# Tuning a minibinder against a Treponema DUF6848 protein

The target is a DUF6848 domain-containing protein from Treponema.

Target sequence: MTLEKAKIEELKTKYPQGIFEGAIDFTTTENTTEQVEFIYRKPVIADMESYSKAAQKNPITANLNLIQSLIVHPEPAPIITQLRDYPAAYSRFVDDVISPFFGANVAVRSRKL

Starting minibinder, 63 residues: DDYFRVWFRMFNAAIAAKGNKEAADRIYREYRRYVDRSYREAKSQEDKDLLAVQARLFRELFQ

In silico complex, binder last:
Amino acid sequence: MTLEKAKIEELKTKYPQGIFEGAIDFTTTENTTEQVEFIYRKPVIADMESYSKAAQKNPITANLNLIQSLIVHPEPAPIITQLRDYPAAYSRFVDDVISPFFGANVAVRSRKL
Amino acid sequence: DDYFRVWFRMFNAAIAAKGNKEAADRIYREYRRYVDRSYREAKSQEDKDLLAVQARLFRELFQ
Repeated sequence: MTLEKAKIEELKTKYPQGIFEGAIDFTTTENTTEQVEFIYRKPVIADMESYSKAAQKNPITANLNLIQSLIVHPEPAPIITQLRDYPAAYSRFVDDVISPFFGANVAVRSRKL
Repeated sequence: DDYFRVWFRMFNAAIAAKGNKEAADRIYREYRRYVDRSYREAKSQEDKDLLAVQARLFRELFQ
């Protein structure tokens, strides 16, 4: 993913607790791997409160809502759609991106076994 | 530094254990031990405040 320096500085100003670069691979039915790159922010207390309420009703929806709110670039909706369509990628994203958010760099890989 | 990670993983485990009270209770007790120890050892008020919120949200899951 290539962003203009001005856009990166804008995002750093908007999210002073930090932004991070991530990537997730989707394996298609033709065994082709497609990669989606994104920039995300750290969760804050409000995210935990929102997640807690939603997770009591539907944990999958709560996870997708959290992911959508954390992705600050590009627009998250297409990524959320892909996560709904690829359950293995969804599970990997939850385990590998959301869980280690306190690390400095996060890389997500997903593939069929 | 990884308080969110532990909370998130154990919170999801507790939800997944819904319908198995014994498993859910074990997860709750283990998280409470972790958060109580972490609260005592935390060096900053910011970390203590975060841990208190995490503990409250976890407890509310069982109510």

Every structure and outcome described here is a computed prediction, and none has been measured in an experiment.

## 1. L57E

With L57E, predicted affinity is lower than for the starting design, which serves as the reference. The mutation puts a negative charge in place of a hydrophobic side chain on the binder's third helix. Neither version can be placed reliably on the target, so contacts cannot explain the drop.

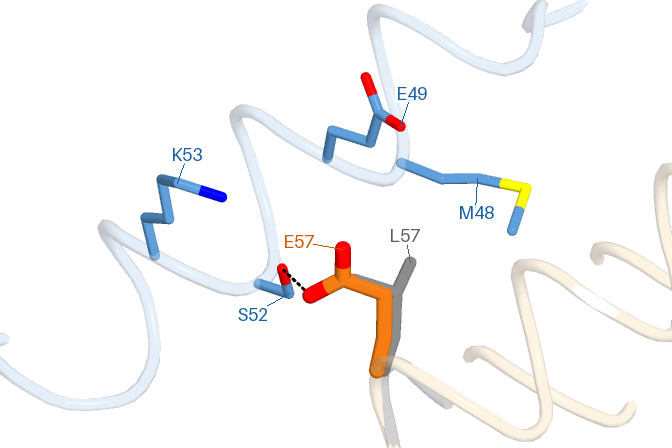
L57E with target M48, E49, S52 and K53, showing the old side chain in gray, the new one in orange and the target's residues in blue. These views use one predicted model apiece and draw its polar contacts as dashes; the text counts only contacts that most of the models share.

## 2. I15V + Q54T

The modelled interaction gets weaker with I15V + Q54T. Both mutations shorten a side chain, on the binder's first and third helices respectively. The binding geometry is uncertain before and after, and the loss cannot be assigned to either one.

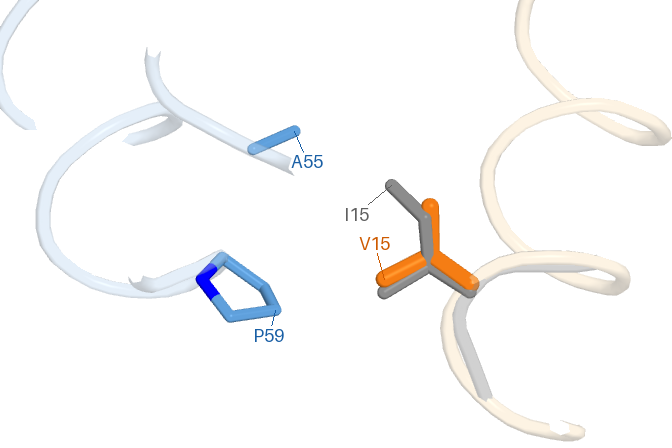
I15V with target A55 and P59, the old binder overlaid on the new pose.

## 3. W7F

W7F leaves predicted affinity about where it was. The new phenylalanine, on the first helix, rests against target M48, but the reference has no dependable pose to compare it with. The binder keeps its tryptophan.

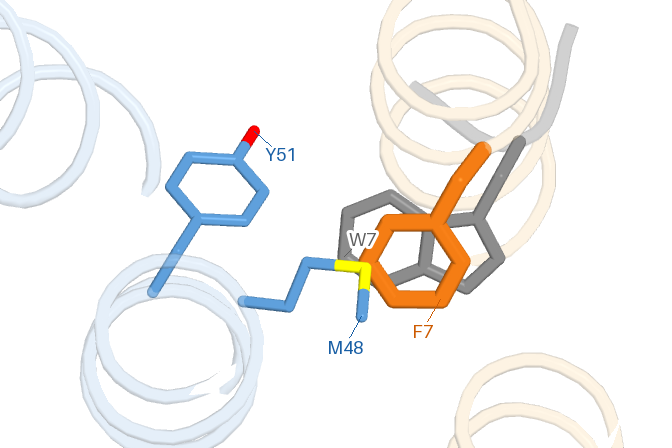
W7F alongside target M48 and Y51.

## 4. R5K + L57A

R5K + L57A lowers predicted affinity and is set aside. Lysine preserves the positive charge on the first helix, while alanine removes most of a hydrophobic side chain from the third. Without a settled pose for either design, the cause stays open.

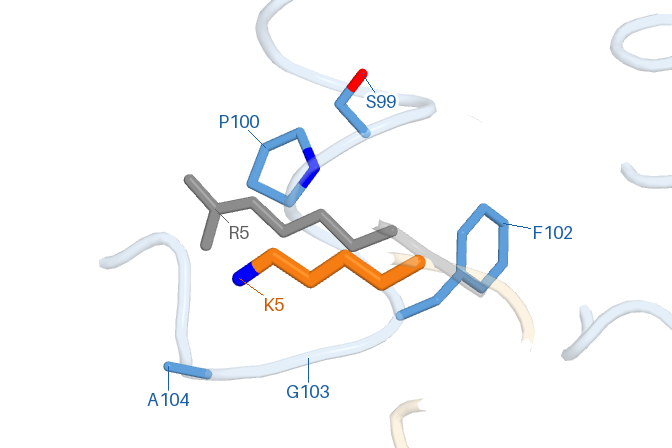
R5K with target S99, P100, F102, G103 and A104.

## 5. D1N + L57R

Combining D1N + L57R weakens the modelled interaction. The binder loses an acidic side chain at its N-terminus and swaps a third-helix leucine for a long, positively charged arginine. Its placement remains too uncertain to tie the result to a contact.

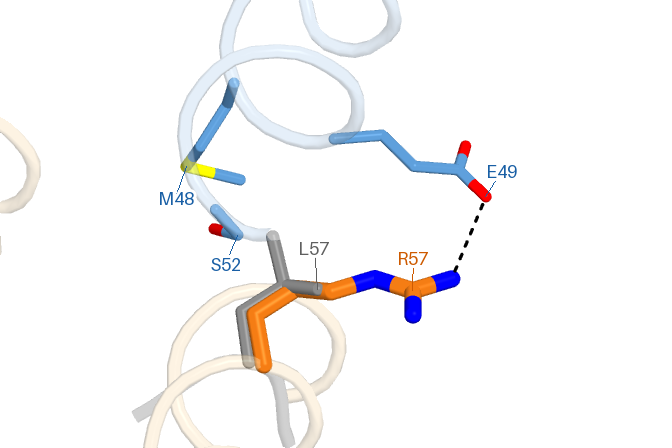
L57R with target M48, E49 and S52.

## 6. F4E + R5E

Predicted affinity falls with F4E + R5E. Adjacent glutamates replace an aromatic ring and a positive charge on the first helix. Either the lost hydrophobic surface or the shift in charge could matter, but there are no trustworthy contacts to decide between them.

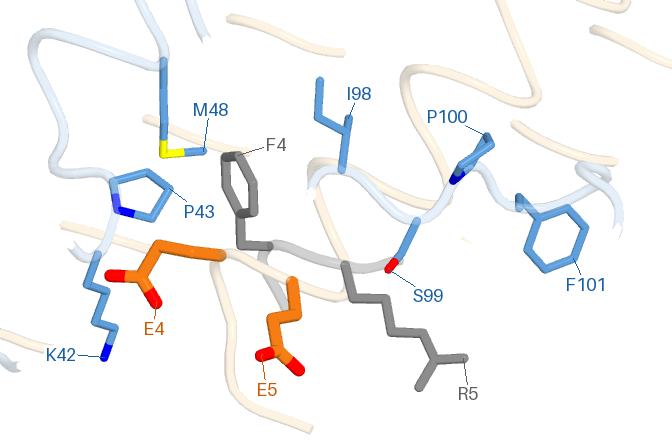
F4E + R5E with target K42, P43, M48, I98, S99, P100 and F101.

## 7. R56L + L57T

R56L + L57T gives a weaker modelled interaction. The third helix loses a positive charge and takes on threonine, which generally suits helices less well than leucine. That is only a possible cause, since neither design docks in a well-defined way.

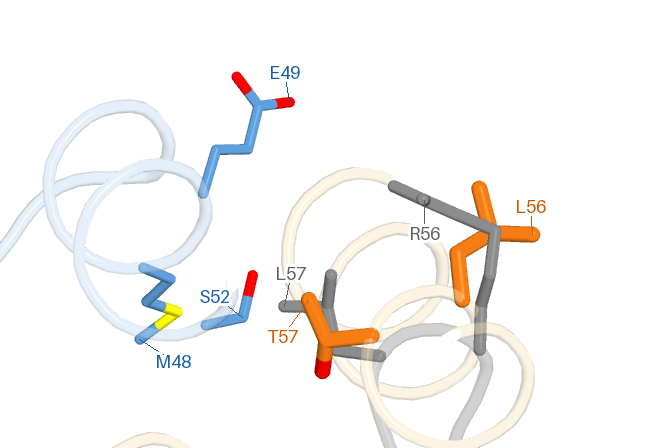
R56L + L57T with target M48, E49 and S52.

## 8. W7V + F8V

For W7V + F8V, predicted affinity is lower, and the starting design remains the reference. Two large aromatics on the first helix become small, branched valines. This may cost packing surface or helix stability, though the poses are too doubtful to say.

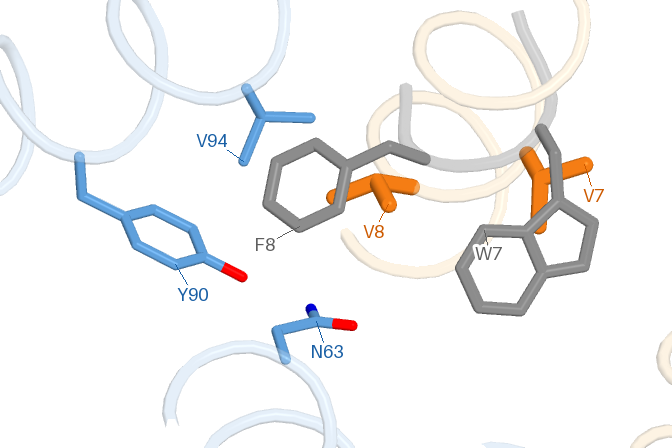
W7V + F8V with target N63, Y90 and V94, the old binder superimposed on the new pose.

## 9. F4M

The modelled interaction gets stronger with F4M, and this candidate becomes the reference. The binder now has a credible pose, with M4 on its first helix nestled against target V44 and M48.

Methionine is hydrophobic like phenylalanine but slimmer and more flexible, so it may fit this nonpolar patch more easily. A need for adaptable, nonpolar character would also agree with the glutamate result in candidate 6, although that mutation did not come alone.

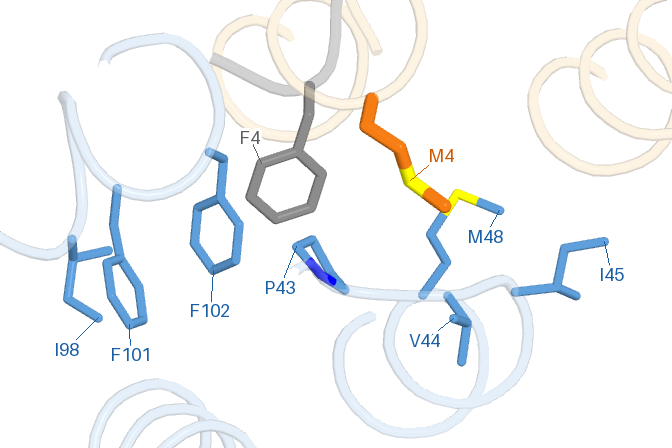
F4M with target P43, V44, I45, M48, I98, F101 and F102.

## 10. R32M + Q54G

R32M + Q54G raises predicted affinity, and both mutations join F4M in the reference. Binder position 32, on the second helix, makes no consistent target contact in either form. On the third helix, Q54 lies against target M48, which the replacement glycine only grazes.

The new contacts appear elsewhere: binder R5 hydrogen-bonds to the backbone of target P100, and binder R9 and N12 meet target F102. Removing the glutamine side chain may let the binder settle differently, but the effects of the two mutations cannot be separated.

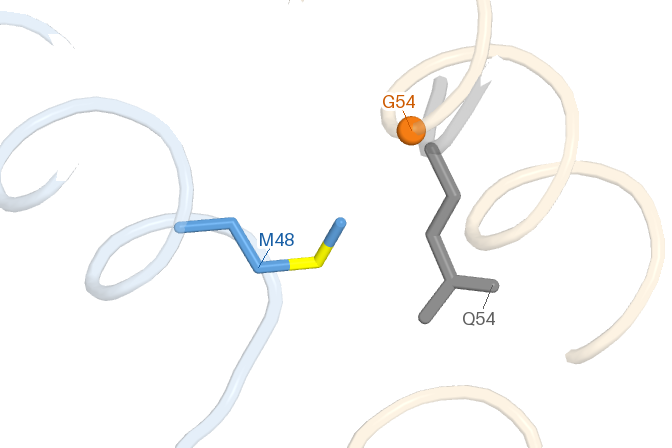
Q54G beside target M48.

## 11. D49E

Predicted affinity is essentially unchanged by D49E, so the reference stands. On the binder's third helix, aspartate just brushes target I45, while the longer glutamate presses against it. Meanwhile, binder R5 loses touch with target G103, and binder R9 and N12 with target F102. These changes may cancel out, or each may count for little.

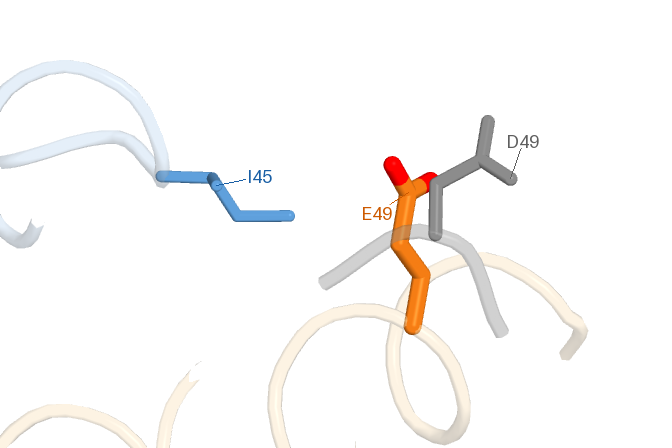
Binder mutation D49E beside target I45.

## 12. R56H + L57M

R56H + L57M makes the modelled interaction far weaker. In the reference, binder R56 forms a salt bridge with target E49. Histidine, shorter and mostly uncharged, holds no lasting contact with the target. Next to it on the third helix, methionine touches the same target residues as leucine: M48, E49 and S52.

The broken salt bridge is the likeliest explanation, though R56H is not tested alone. Binder R9 and N12 also leave target F102, but they do so in candidate 11 at no evident cost.

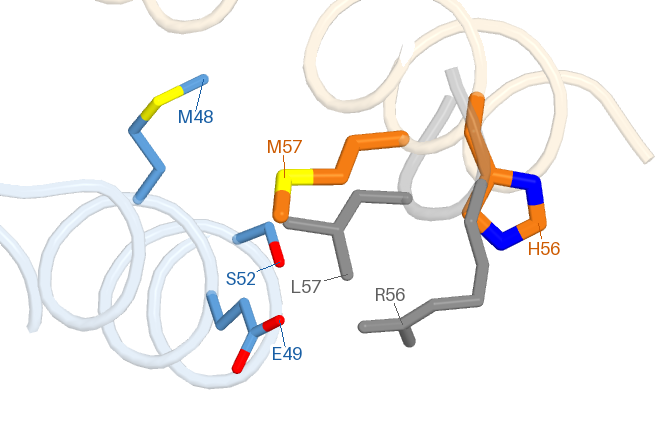
R56H + L57M with target M48, E49 and S52.

## 13. R5H

With R5H, the modelled interaction holds roughly steady, and the reference keeps arginine. Binder R5 hydrogen-bonds to the backbone of target P100 and lies along target P100, F101, F102 and G103. Histidine retains only the packing against P100 and F101, which suggests that the hydrogen bond and the longer reach add little.

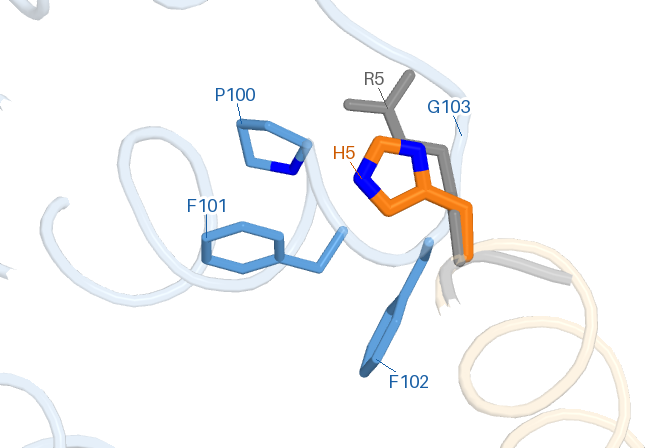
R5H with target P100, F101, F102 and G103.

## 14. N12F + L57W

Predicted affinity drops sharply with N12F + L57W. On the first helix, binder N12 hydrogen-bonds to target Y51 and sits against target F102. Phenylalanine cannot make that bond and only skims target Y51 and N63. Tryptophan at binder position 57 keeps leucine's contacts and adds target I45.

Elsewhere, binder V53 loses target I45, binder R9 loses target F102, and binder R5 gives up its hydrogen bond to target P100. The bulky rings may disturb the fit, and the missing bond to target Y51 may contribute. Neither mutation can be blamed alone, and neither is kept.

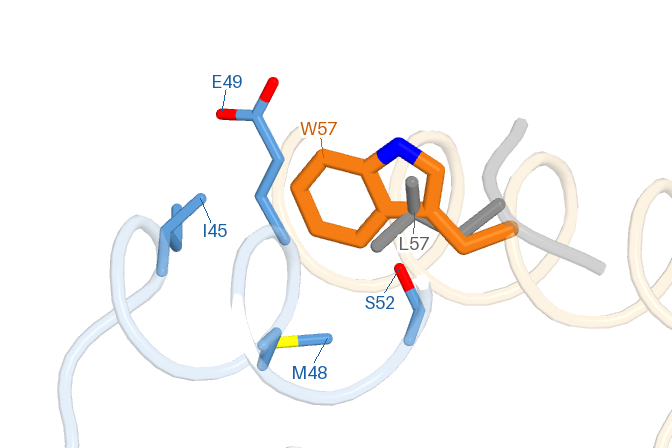
L57W with target I45, M48, E49 and S52.

## 15. E46D + V53A

E46D + V53A makes no appreciable difference to predicted affinity and is not carried forward. Neither acid at binder position 46 engages the target consistently here. Further along the third helix, alanine still reaches target I45 as valine does, so this contact seems to tolerate a smaller side chain.

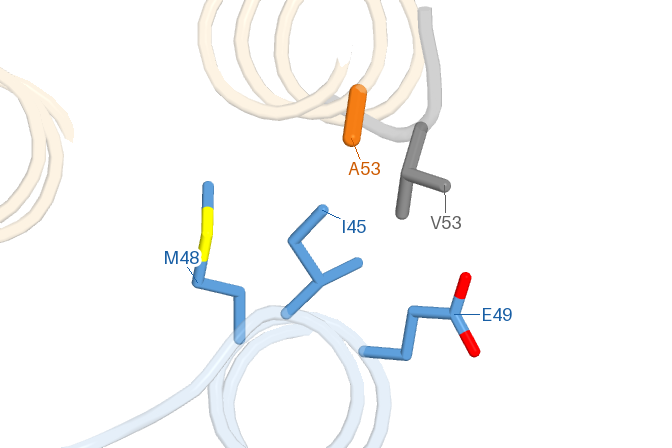
V53A with target I45, M48 and E49.

## 16. D1S + F8G

D1S + F8G strengthens the modelled interaction and becomes the reference. Binder position 1 has no stable target contact before or after. Binder F8 is packed against target P43, M48, Y51, L66 and F102, whereas glycine makes only glancing contact with target F102 and G103.

With the ring gone, binder M4 and W7 gain contact with target F102. Binder R5 and R9 lose it, and R5 also loses its hydrogen bond to target P100. Perhaps the ring keeps its neighbors from seating well, although D1S could share the credit. Valine at position 8 accompanies a loss in candidate 8, but that design lacks both M4 and W7.

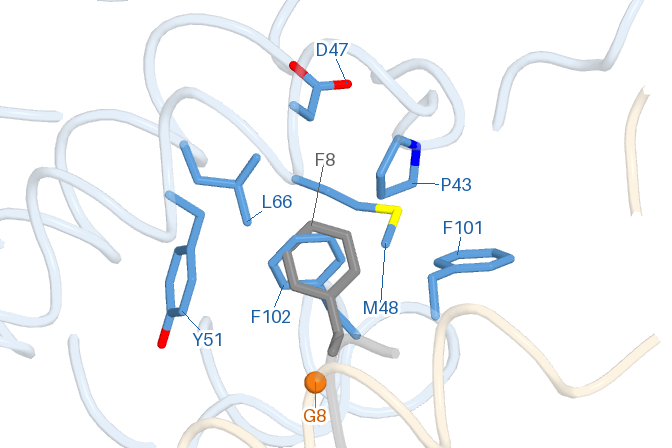
F8G with target P43, D47, M48, Y51, L66, F101 and F102.

## The final design

The best design overall is candidate 16, which carries D1S + F4M + F8G + R32M + Q54G. Its predicted affinity is far higher than the starting design's, and its interface is modelled with confidence.

Final sequence: SDYMRVWGRMFNAAIAAKGNKEAADRIYREYMRYVDRSYREAKSQEDKDLLAVGARLFRELFQ

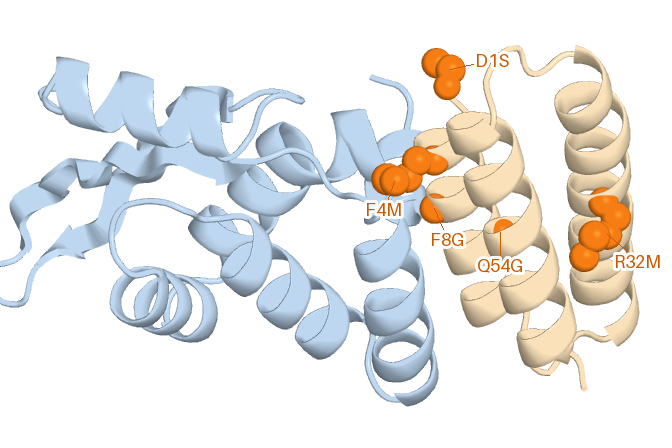
The whole final complex, with the target in pale blue, the binder in pale orange and the side chains that differ from the start as orange spheres.

## What this target wants from a binder

The predictions favor hydrophobic packing around target M48, supplied by binder M4, W7, L50 and L57. Flexible methionine at position 4 has the most direct support, as the only mutation to raise predicted affinity on its own. In the final design it also reaches target P43, V44 and F102. Binder F11, I15, V53 and L61 extend the nonpolar surface to target S52, A55, I45 and Q56, respectively.

Among polar contacts, the predictions favor keeping binder R56 paired with target E49, and binder N12 hydrogen-bonded to target Y51. Each is lost in a double mutant with much lower predicted affinity. Binder E46 also hydrogen-bonds to target Q17 in the final model, though that bond's value is untested. The backbone hydrogen bond from binder R5 appears dispensable.

The predictions argue against acids at binder positions 4 and 5 together, and against replacing L57: every candidate that changes this leucine fares worse, although only L57E isolates it. More bulk is no guarantee of a better fit, either. Glycines at binder positions 8 and 54 each arrive in a favorable pair of mutations, suggesting that small residues there leave room for the surrounding side chains to meet the target.